# A minibinder for a Hymenobacter CHRD domain-containing protein

Our target was a CHRD domain-containing protein from Hymenobacter.

Target sequence: MYPSLRFYATAAPLCVLLALTACSKRTDAYPQPAVVARWTIDGQERTSILARAETNFDKVNVYIYQNSMGPNSSGTQVAVSLSLPKSIGTYAIGTNSQTQATFIDLGTSTGPNGEPYTAETGSVTISTLTATSVSGTFTLTGRGYLNKQLTKTVTNGKFTATL

Starting binder sequence: GYSKKEQQNQLRFIMMLLNFMRKVRGLIASGSPKAKEKIKILGKRFKKEVKAFFKSIPNPKLVKDLKKELKRALKEFSKEAKELFKEVKKRQ

Predicted starting complex, target first:
Amino acid sequence: MYPSLRFYATAAPLCVLLALTACSKRTDAYPQPAVVARWTIDGQERTSILARAETNFDKVNVYIYQNSMGPNSSGTQVAVSLSLPKSIGTYAIGTNSQTQATFIDLGTSTGPNGEPYTAETGSVTISTLTATSVSGTFTLTGRGYLNKQLTKTVTNGKFTATL
Amino acid sequence: GYSKKEQQNQLRFIMMLLNFMRKVRGLIASGSPKAKEKIKILGKRFKKEVKAFFKSIPNPKLVKDLKKELKRALKEFSKEAKELFKEVKKRQ
Repeated sequence: MYPSLRFYATAAPLCVLLALTACSKRTDAYPQPAVVARWTIDGQERTSILARAETNFDKVNVYIYQNSMGPNSSGTQVAVSLSLPKSIGTYAIGTNSQTQATFIDLGTSTGPNGEPYTAETGSVTISTLTATSVSGTFTLTGRGYLNKQLTKTVTNGKFTATL
Repeated sequence: GYSKKEQQNQLRFIMMLLNFMRKVRGLIASGSPKAKEKIKILGKRFKKEVKAFFKSIPNPKLVKDLKKELKRALKEFSKEAKELFKEVKKRQ
């Protein structure tokens, strides 16, 4: 049976005292928005401040979102998607692999309007997996979905996604 | 040709489709005994998402073209998925 919520309310003052001590070490600088994912494509680094994960049986799916292009930009766009085994380890991308990835390069230096890619080779490492977070690294080489003659390589991929 | 906004919608749809196929492929490759059940659930969710997405597109010619690509891609993917199921069962 669940205990009463009254104990939760009475514990709040003690947390305030500890927070004041911790805050004095951090109030000397303004925090910057946290980058939660990075990757390099066409020699250009991309960053993201939003990465989400979901679990499904023995799989975890990771979605790394394109940063917004402005207040009037339409919708959000997933820039990198990973389907991963639900355990710490290093996993190869392949035709019969449990590890799968897709990515898109949205209209920067190399594509006029972006191109979605399906990864054919590469690897993903899960270094941390908790109830609330999954993090790791990736390297991907993919083939264009619209233009199947195109290949693209993503390097130096790193992510921390929230469940 | 399509406008830039319409091209962006095309790319969003293709990414939705690729993400669906990726999730299905991963479930099959996992060898889970509940893979077919979860694929049916994903398929129902995907159909709802696609229907809502198509309603958000004002150009009916674009919707028609995307429905055609959806049919083509799912037909091709169904063949791939059947072969993947066979391969995974050999390992078990």

Every structure and binding outcome here came from prediction, not measurement.

## The binder's first helix and the target's strands

The first candidate put Leu18Trp+Asn19Ser+Arg72Ile into the starting binder, and on a quick pass it seemed to hurt predicted binding badly. Binder Leu18 had rested against target Thr102 and Tyr145, while binder Asn19 hydrogen-bonded to target Ser81 and Thr102, and binder Arg72 to target Tyr145. The candidate could not be placed reliably. Tryptophan may have crowded the site, but no change was tested alone.

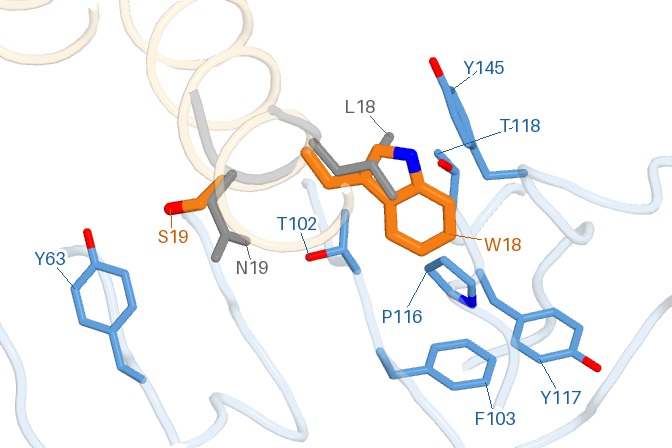
Leu18Trp+Asn19Ser laid onto the earlier pose near target Thr102 and Tyr145, with old side chains gray, new ones orange and target residues blue. Here and below, any dashes link polar atoms that lie close in one sampled model; a bond that most other predictions lack is treated as absent in the text.

Next came Leu17Tyr+Arg22Asp+Arg72Glu, whose likely effect was much weaker predicted binding. Binder Leu17 had only grazed target Tyr145, but binder Arg22 had stretched across target Ser81, Leu82, Ser83, Gln100 and Ala101. No dependable pose emerged. Short, acidic aspartate probably suited that patch poorly, and the charge at binder position 72 was reversed too.

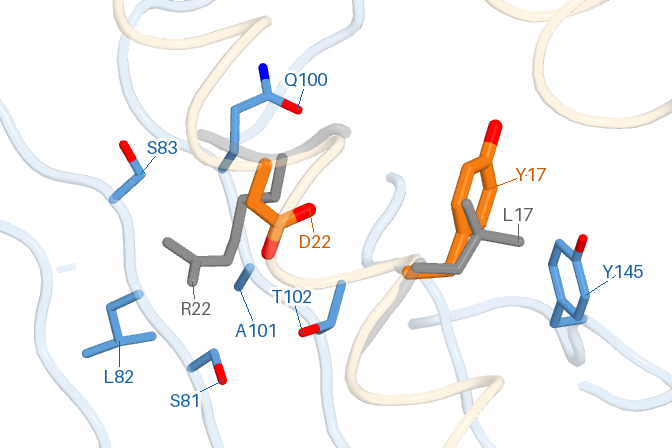
Arg22Asp+Leu17Tyr laid onto the earlier pose near target Ser81, Gln100 and Tyr145.

Ile14Phe+Arg22Tyr+Leu27Ala, when placed in the working design, still our starting sequence, shifted predicted binding very unfavorably. Binder Ile14 had nestled against target Pro116, Tyr145 and Leu146, whereas binder Leu27 hardly reached target Asn56. Rigid rings at binder positions 14 and 22 may have fitted badly, though without a trustworthy pose that remained a guess.

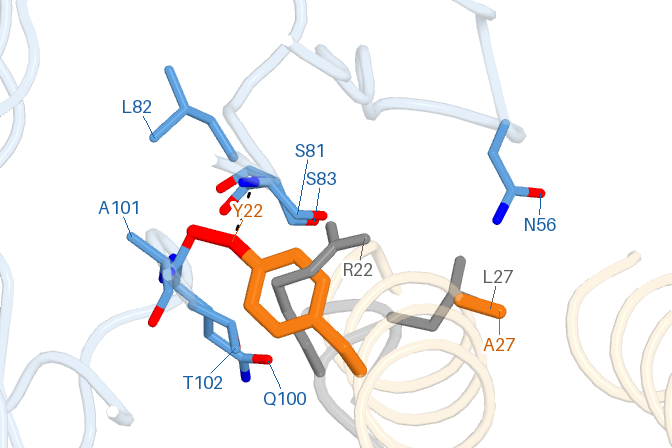
Arg22Tyr+Leu27Ala beside target Asn56, Ser81 and Gln100.

The binder bearing Lys4Glu+Arg22Met was predicted to engage the target far more tightly than the working design. Binder Met22 gave up arginine's hydrogen bonds to target Asn61 and the Leu82 backbone, but covered the same strand patch and added target Thr102. Binder Glu4 leaned on target Pro112, where lysine had merely brushed target Asn113. Methionine plausibly filled the space without the cost of burying a charge, although either change could have contributed. Both entered the working design.

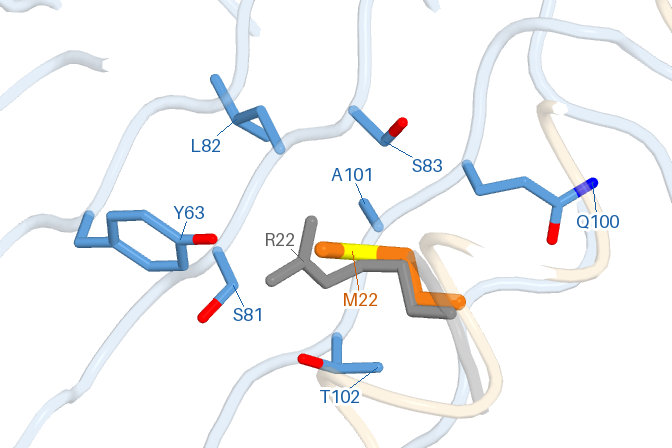
Arg22Met among target Ser81, Leu82, Ser83, Gln100, Ala101 and Thr102.

## Around target Glu54, Phe57 and Gln100

Under Arg12Leu+Lys23Ala+Arg25Met, modelled binding was far worse. Consider what binder Lys23 had done: it formed a salt bridge with target Glu54, hydrogen-bonded to target Tyr63 and lay against target Asn61. Alanine has neither the charge nor the reach for that. Binder Arg25 had also touched target Gln100. With all those positive charges gone and no reliable pose, the cause stayed unresolved.

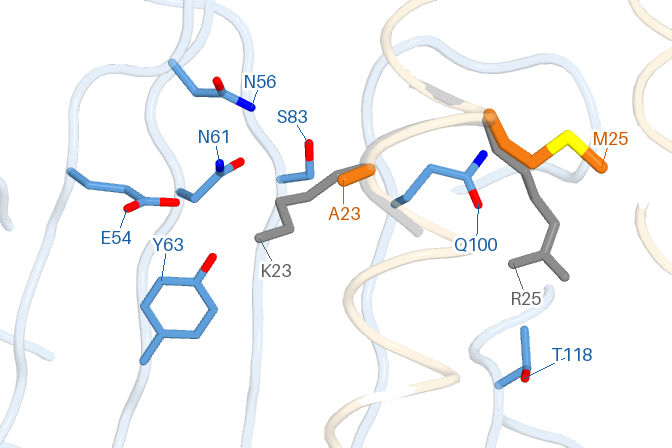
Lys23Ala+Arg25Met laid onto the earlier pose near target Glu54, Tyr63 and Gln100.

It seemed that Lys23Arg+Leu27Phe+Lys38Asp left predicted affinity much lower. Binder Arg23 kept the links to target Glu54 and Tyr63. However, binder positions 27, 38, 41 and 42 all let go of target Phe57, and binder Asp38 lost lysine's salt bridge to target Asp58. A looser hold on that loop was a plausible cause, even though binder Ser32 now reached it.

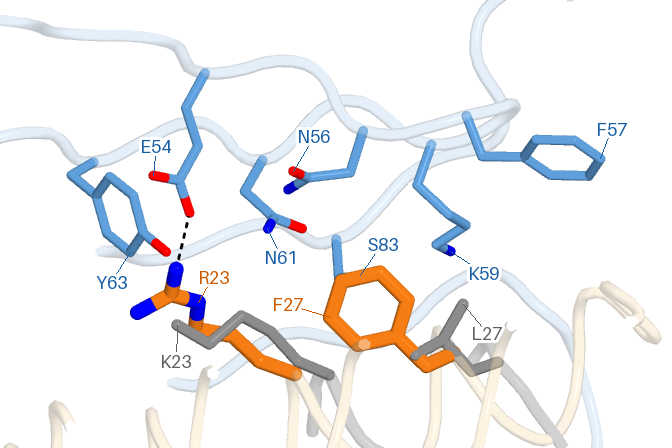
Lys23Arg+Leu27Phe beside target Glu54, Asn56, Phe57 and Tyr63.

On a quick pass, Lys23Asn+Leu42Phe seemed neutral for predicted binding. Binder Asn23 traded lysine's partners for a hydrogen bond to target Ser83, and binder position 42 moved from target Phe57 to Asn56. Meanwhile, binder Arg45 picked up a salt bridge with target Glu54, perhaps offsetting the loss. The working design stayed as it was.

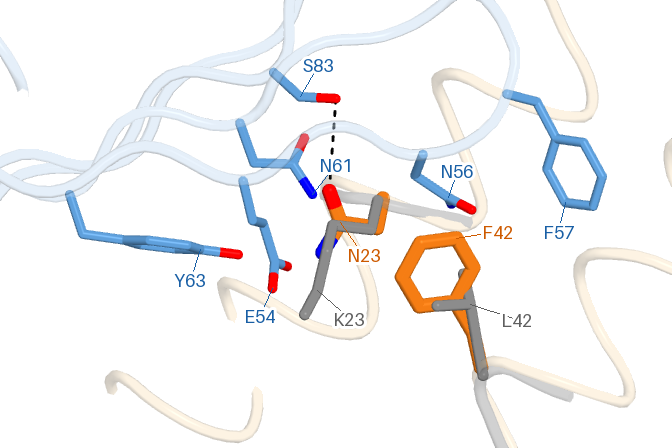
Lys23Asn+Leu42Phe beside target Glu54, Asn56, Phe57 and Ser83.

The likely effect of Met22Ala+Leu27Ile+Lys38Glu was stronger predicted binding. Binder Ala22 retained only target Gln100 from methionine's patch, binder Ile27 left target Phe57, and binder Glu38 stayed against that ring without the bridge to target Asp58. Those losses hardly explained a gain. But binder Lys23 now lay against target Tyr63, binder Arg25 hydrogen-bonded to target Gln100, and binder Glu69 pressed against target Tyr145, so perhaps the helices seated better. All three changes were carried forward.

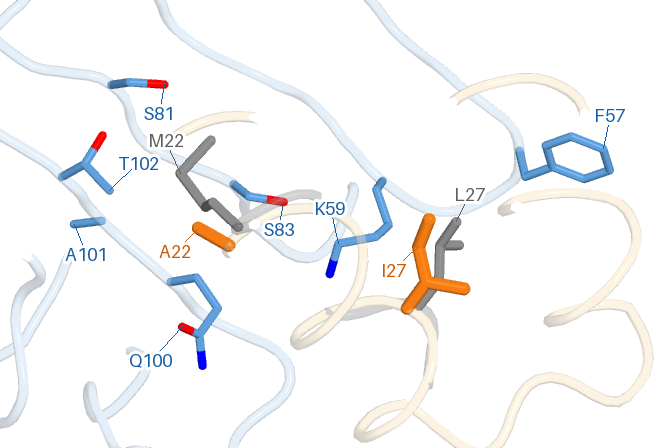
Met22Ala+Leu27Ile beside target Phe57, Ser81 and Gln100.

Ile14Ser+Ala22Gln+Leu84Ile, placed in this new working design, shifted computed binding unfavorably. Binder Gln22 hydrogen-bonded to target Ser81 and Thr102, but binder Asn19 lost its own bond to that threonine. Binder Ser14 surrendered nearly all of isoleucine's contact with target Pro116, Tyr145 and Leu146, and binder position 84 slipped off target Asn96. The new polar bonds apparently could not repay the lost hydrophobic contact.

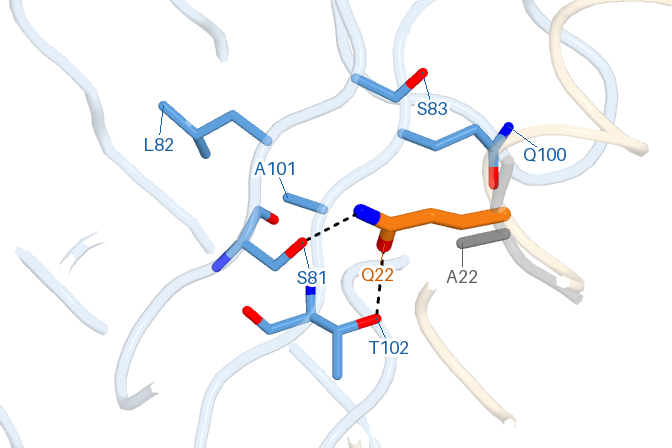
Ala22Gln among target Ser81, Ser83, Gln100 and Thr102.

The binder bearing Lys23Leu+Arg45Tyr was expected to engage the target less tightly than the working design. By now, binder Lys23 and Arg45 each formed a salt bridge with target Glu54. Leucine only skimmed target Asn61 and Ser83, tyrosine found no lasting partner, and the pose moved. This suggested that the target's glutamate favored a positive charge nearby.

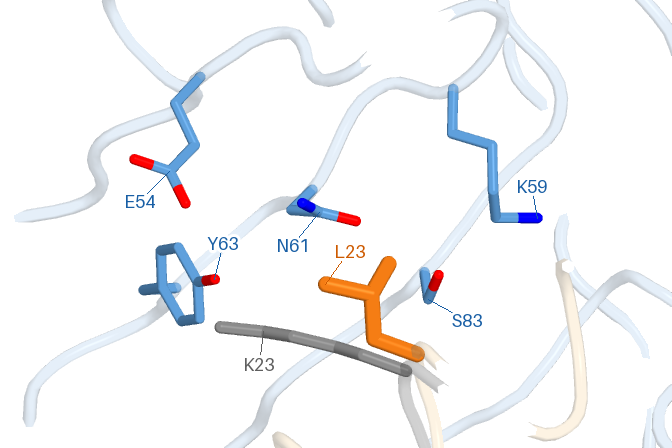
Lys23Leu beside target Glu54, Asn61 and Tyr63.

## The strand face around target Val78, Ser81 and Thr102

Under Asn19Ile+Ala73Lys, predicted binding was essentially unaffected. Binder Ile19 replaced hydrogen bonds to target Ser81 and Thr102 with close contact against those residues and target Val78, apparently a fair exchange. Binder Lys73 reached target Tyr145 more fully than alanine had, but came near the like charge of target Lys148. Neither change was kept.

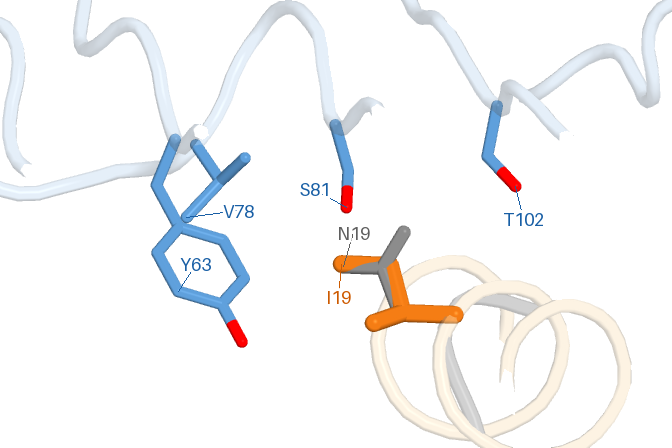
Asn19Ile beside target Tyr63, Val78, Ser81 and Thr102.

It seemed that Arg12Lys+Asn19Ile+Ala22Met left modelled affinity about where it was. Binder Lys12 touched target Gln77 as arginine had, and binder Ile19 met target Val78 and Ser81. Binder Met22 spread over much of its former patch, while binder Arg25 lost its hydrogen bond to target Gln100. Broader contact brought no net benefit, and the working design stood.

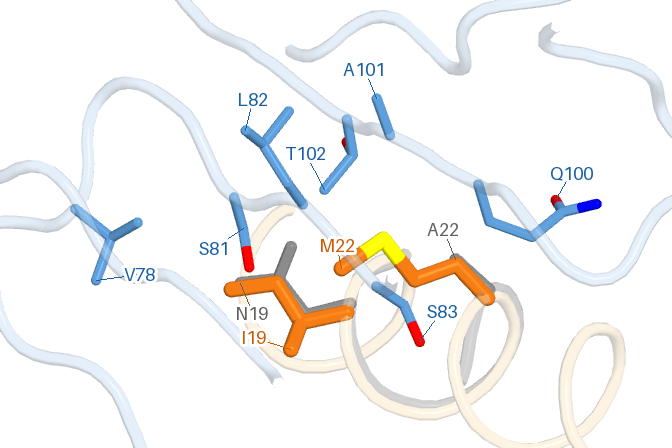
Ala22Met+Asn19Ile beside target Val78, Ser81, Gln100 and Thr102.

A quick pass on Arg12Gln+Ala22Met+Lys23Asn suggested that it hurt predicted binding. Binder Met22 again covered the strands, but binder Gln12 scarcely reached target Gln77. Binder Asn23 hydrogen-bonded to target Asn61 in place of lysine's links to target Glu54 and Tyr63. Those links may have mattered, though asparagine had been tolerated earlier, so any cost presumably depended on its surroundings.

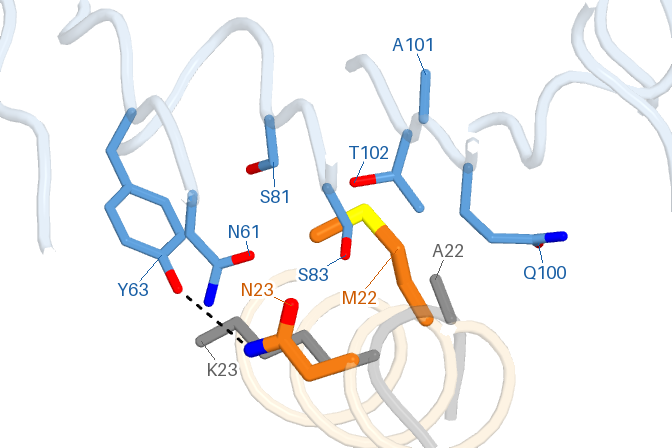
Ala22Met+Lys23Asn beside target Asn61, Tyr63, Ser81 and Gln100.

For Leu17Lys+Lys23Leu+Lys34Tyr, the likely effect was far weaker computed binding. Binder Leu17 had been at the fringe of target Tyr145, and binder Lys34 had no stable target partner. Removing binder Lys23 was thus the obvious loss at the interface, although a charge at position 17 might also have disturbed the binder's own fold. The pose was too uncertain to tell.

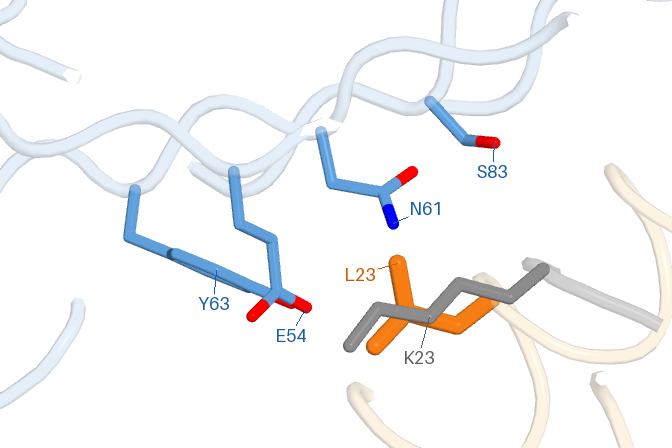
Lys23Leu beside target Glu54, Asn61, Tyr63 and Ser83.

Met15Tyr+Ala22His+Ile41Val, when placed in the working design, shifted predicted binding sharply for the worse. Binder Met15 had lain across target Thr102, Phe103, Ile104 and Pro116; tyrosine instead met target Val78 and hydrogen-bonded to its backbone. The pose moved, binder His22 made only glancing contact, and binder Val41 fell short of target Phe57. Stiff rings may have kept the first helix from settling.

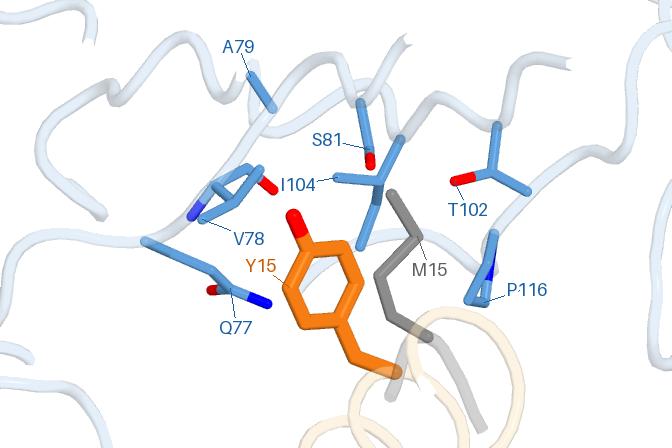
Met15Tyr among target Val78, Thr102, Ile104 and Pro116.

## The interface as a whole

The best design overall came from the eighth candidate. It differed from the start by Lys4Glu+Arg22Ala+Leu27Ile+Lys38Glu and was predicted to bind far better, with a confidently modelled interface.

Final sequence: GYSEKEQQNQLRFIMMLLNFMAKVRGIIASGSPKAKEEIKILGKRFKKEVKAFFKSIPNPKLVKDLKKELKRALKEFSKEAKELFKEVKKRQ

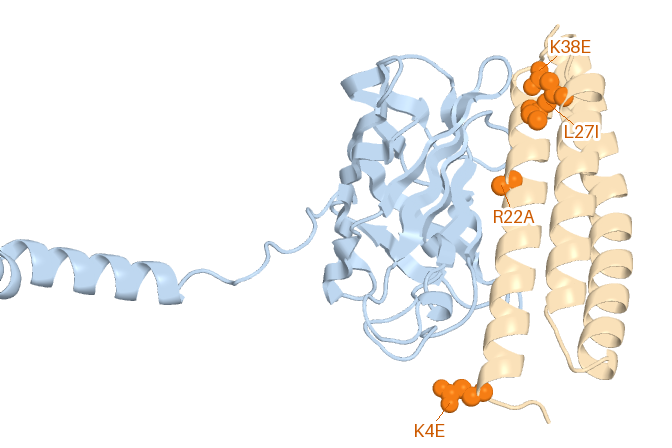
The whole final complex, with the target pale blue, the binder pale orange and side chains that differ from the start as orange spheres.

So what did this target want? Changes always came in groups, so these lessons were inferences. The predictions favored aliphatic, nonpolar side chains along the binder's first helix: Leu11, Ile14, Met15 and Leu18, which together covered target Thr102, Ile104, Pro116 and Tyr145. Every candidate that put a ring or a serine into that stripe fared worse.

At binder position 22, they favored alanine or methionine, while candidates introducing aspartate, glutamine, histidine or tyrosine lost ground. Binder position 19 appeared to accept either hydrogen-bonding asparagine or nonpolar isoleucine.

They also favored a positive partner for target Glu54, supplied by binder Lys23 and Arg45. Around the edges, the best design held target Phe57 with binder Glu38 and Ile41, target Gln100 with binder Arg25, and target Tyr145 with binder Glu69 and Arg72. By these predictions, the things to avoid were leaving target Glu54 unpaired, loosening the hold on target Phe57, and trading the first helix's hydrophobic fit for extra hydrogen bonds.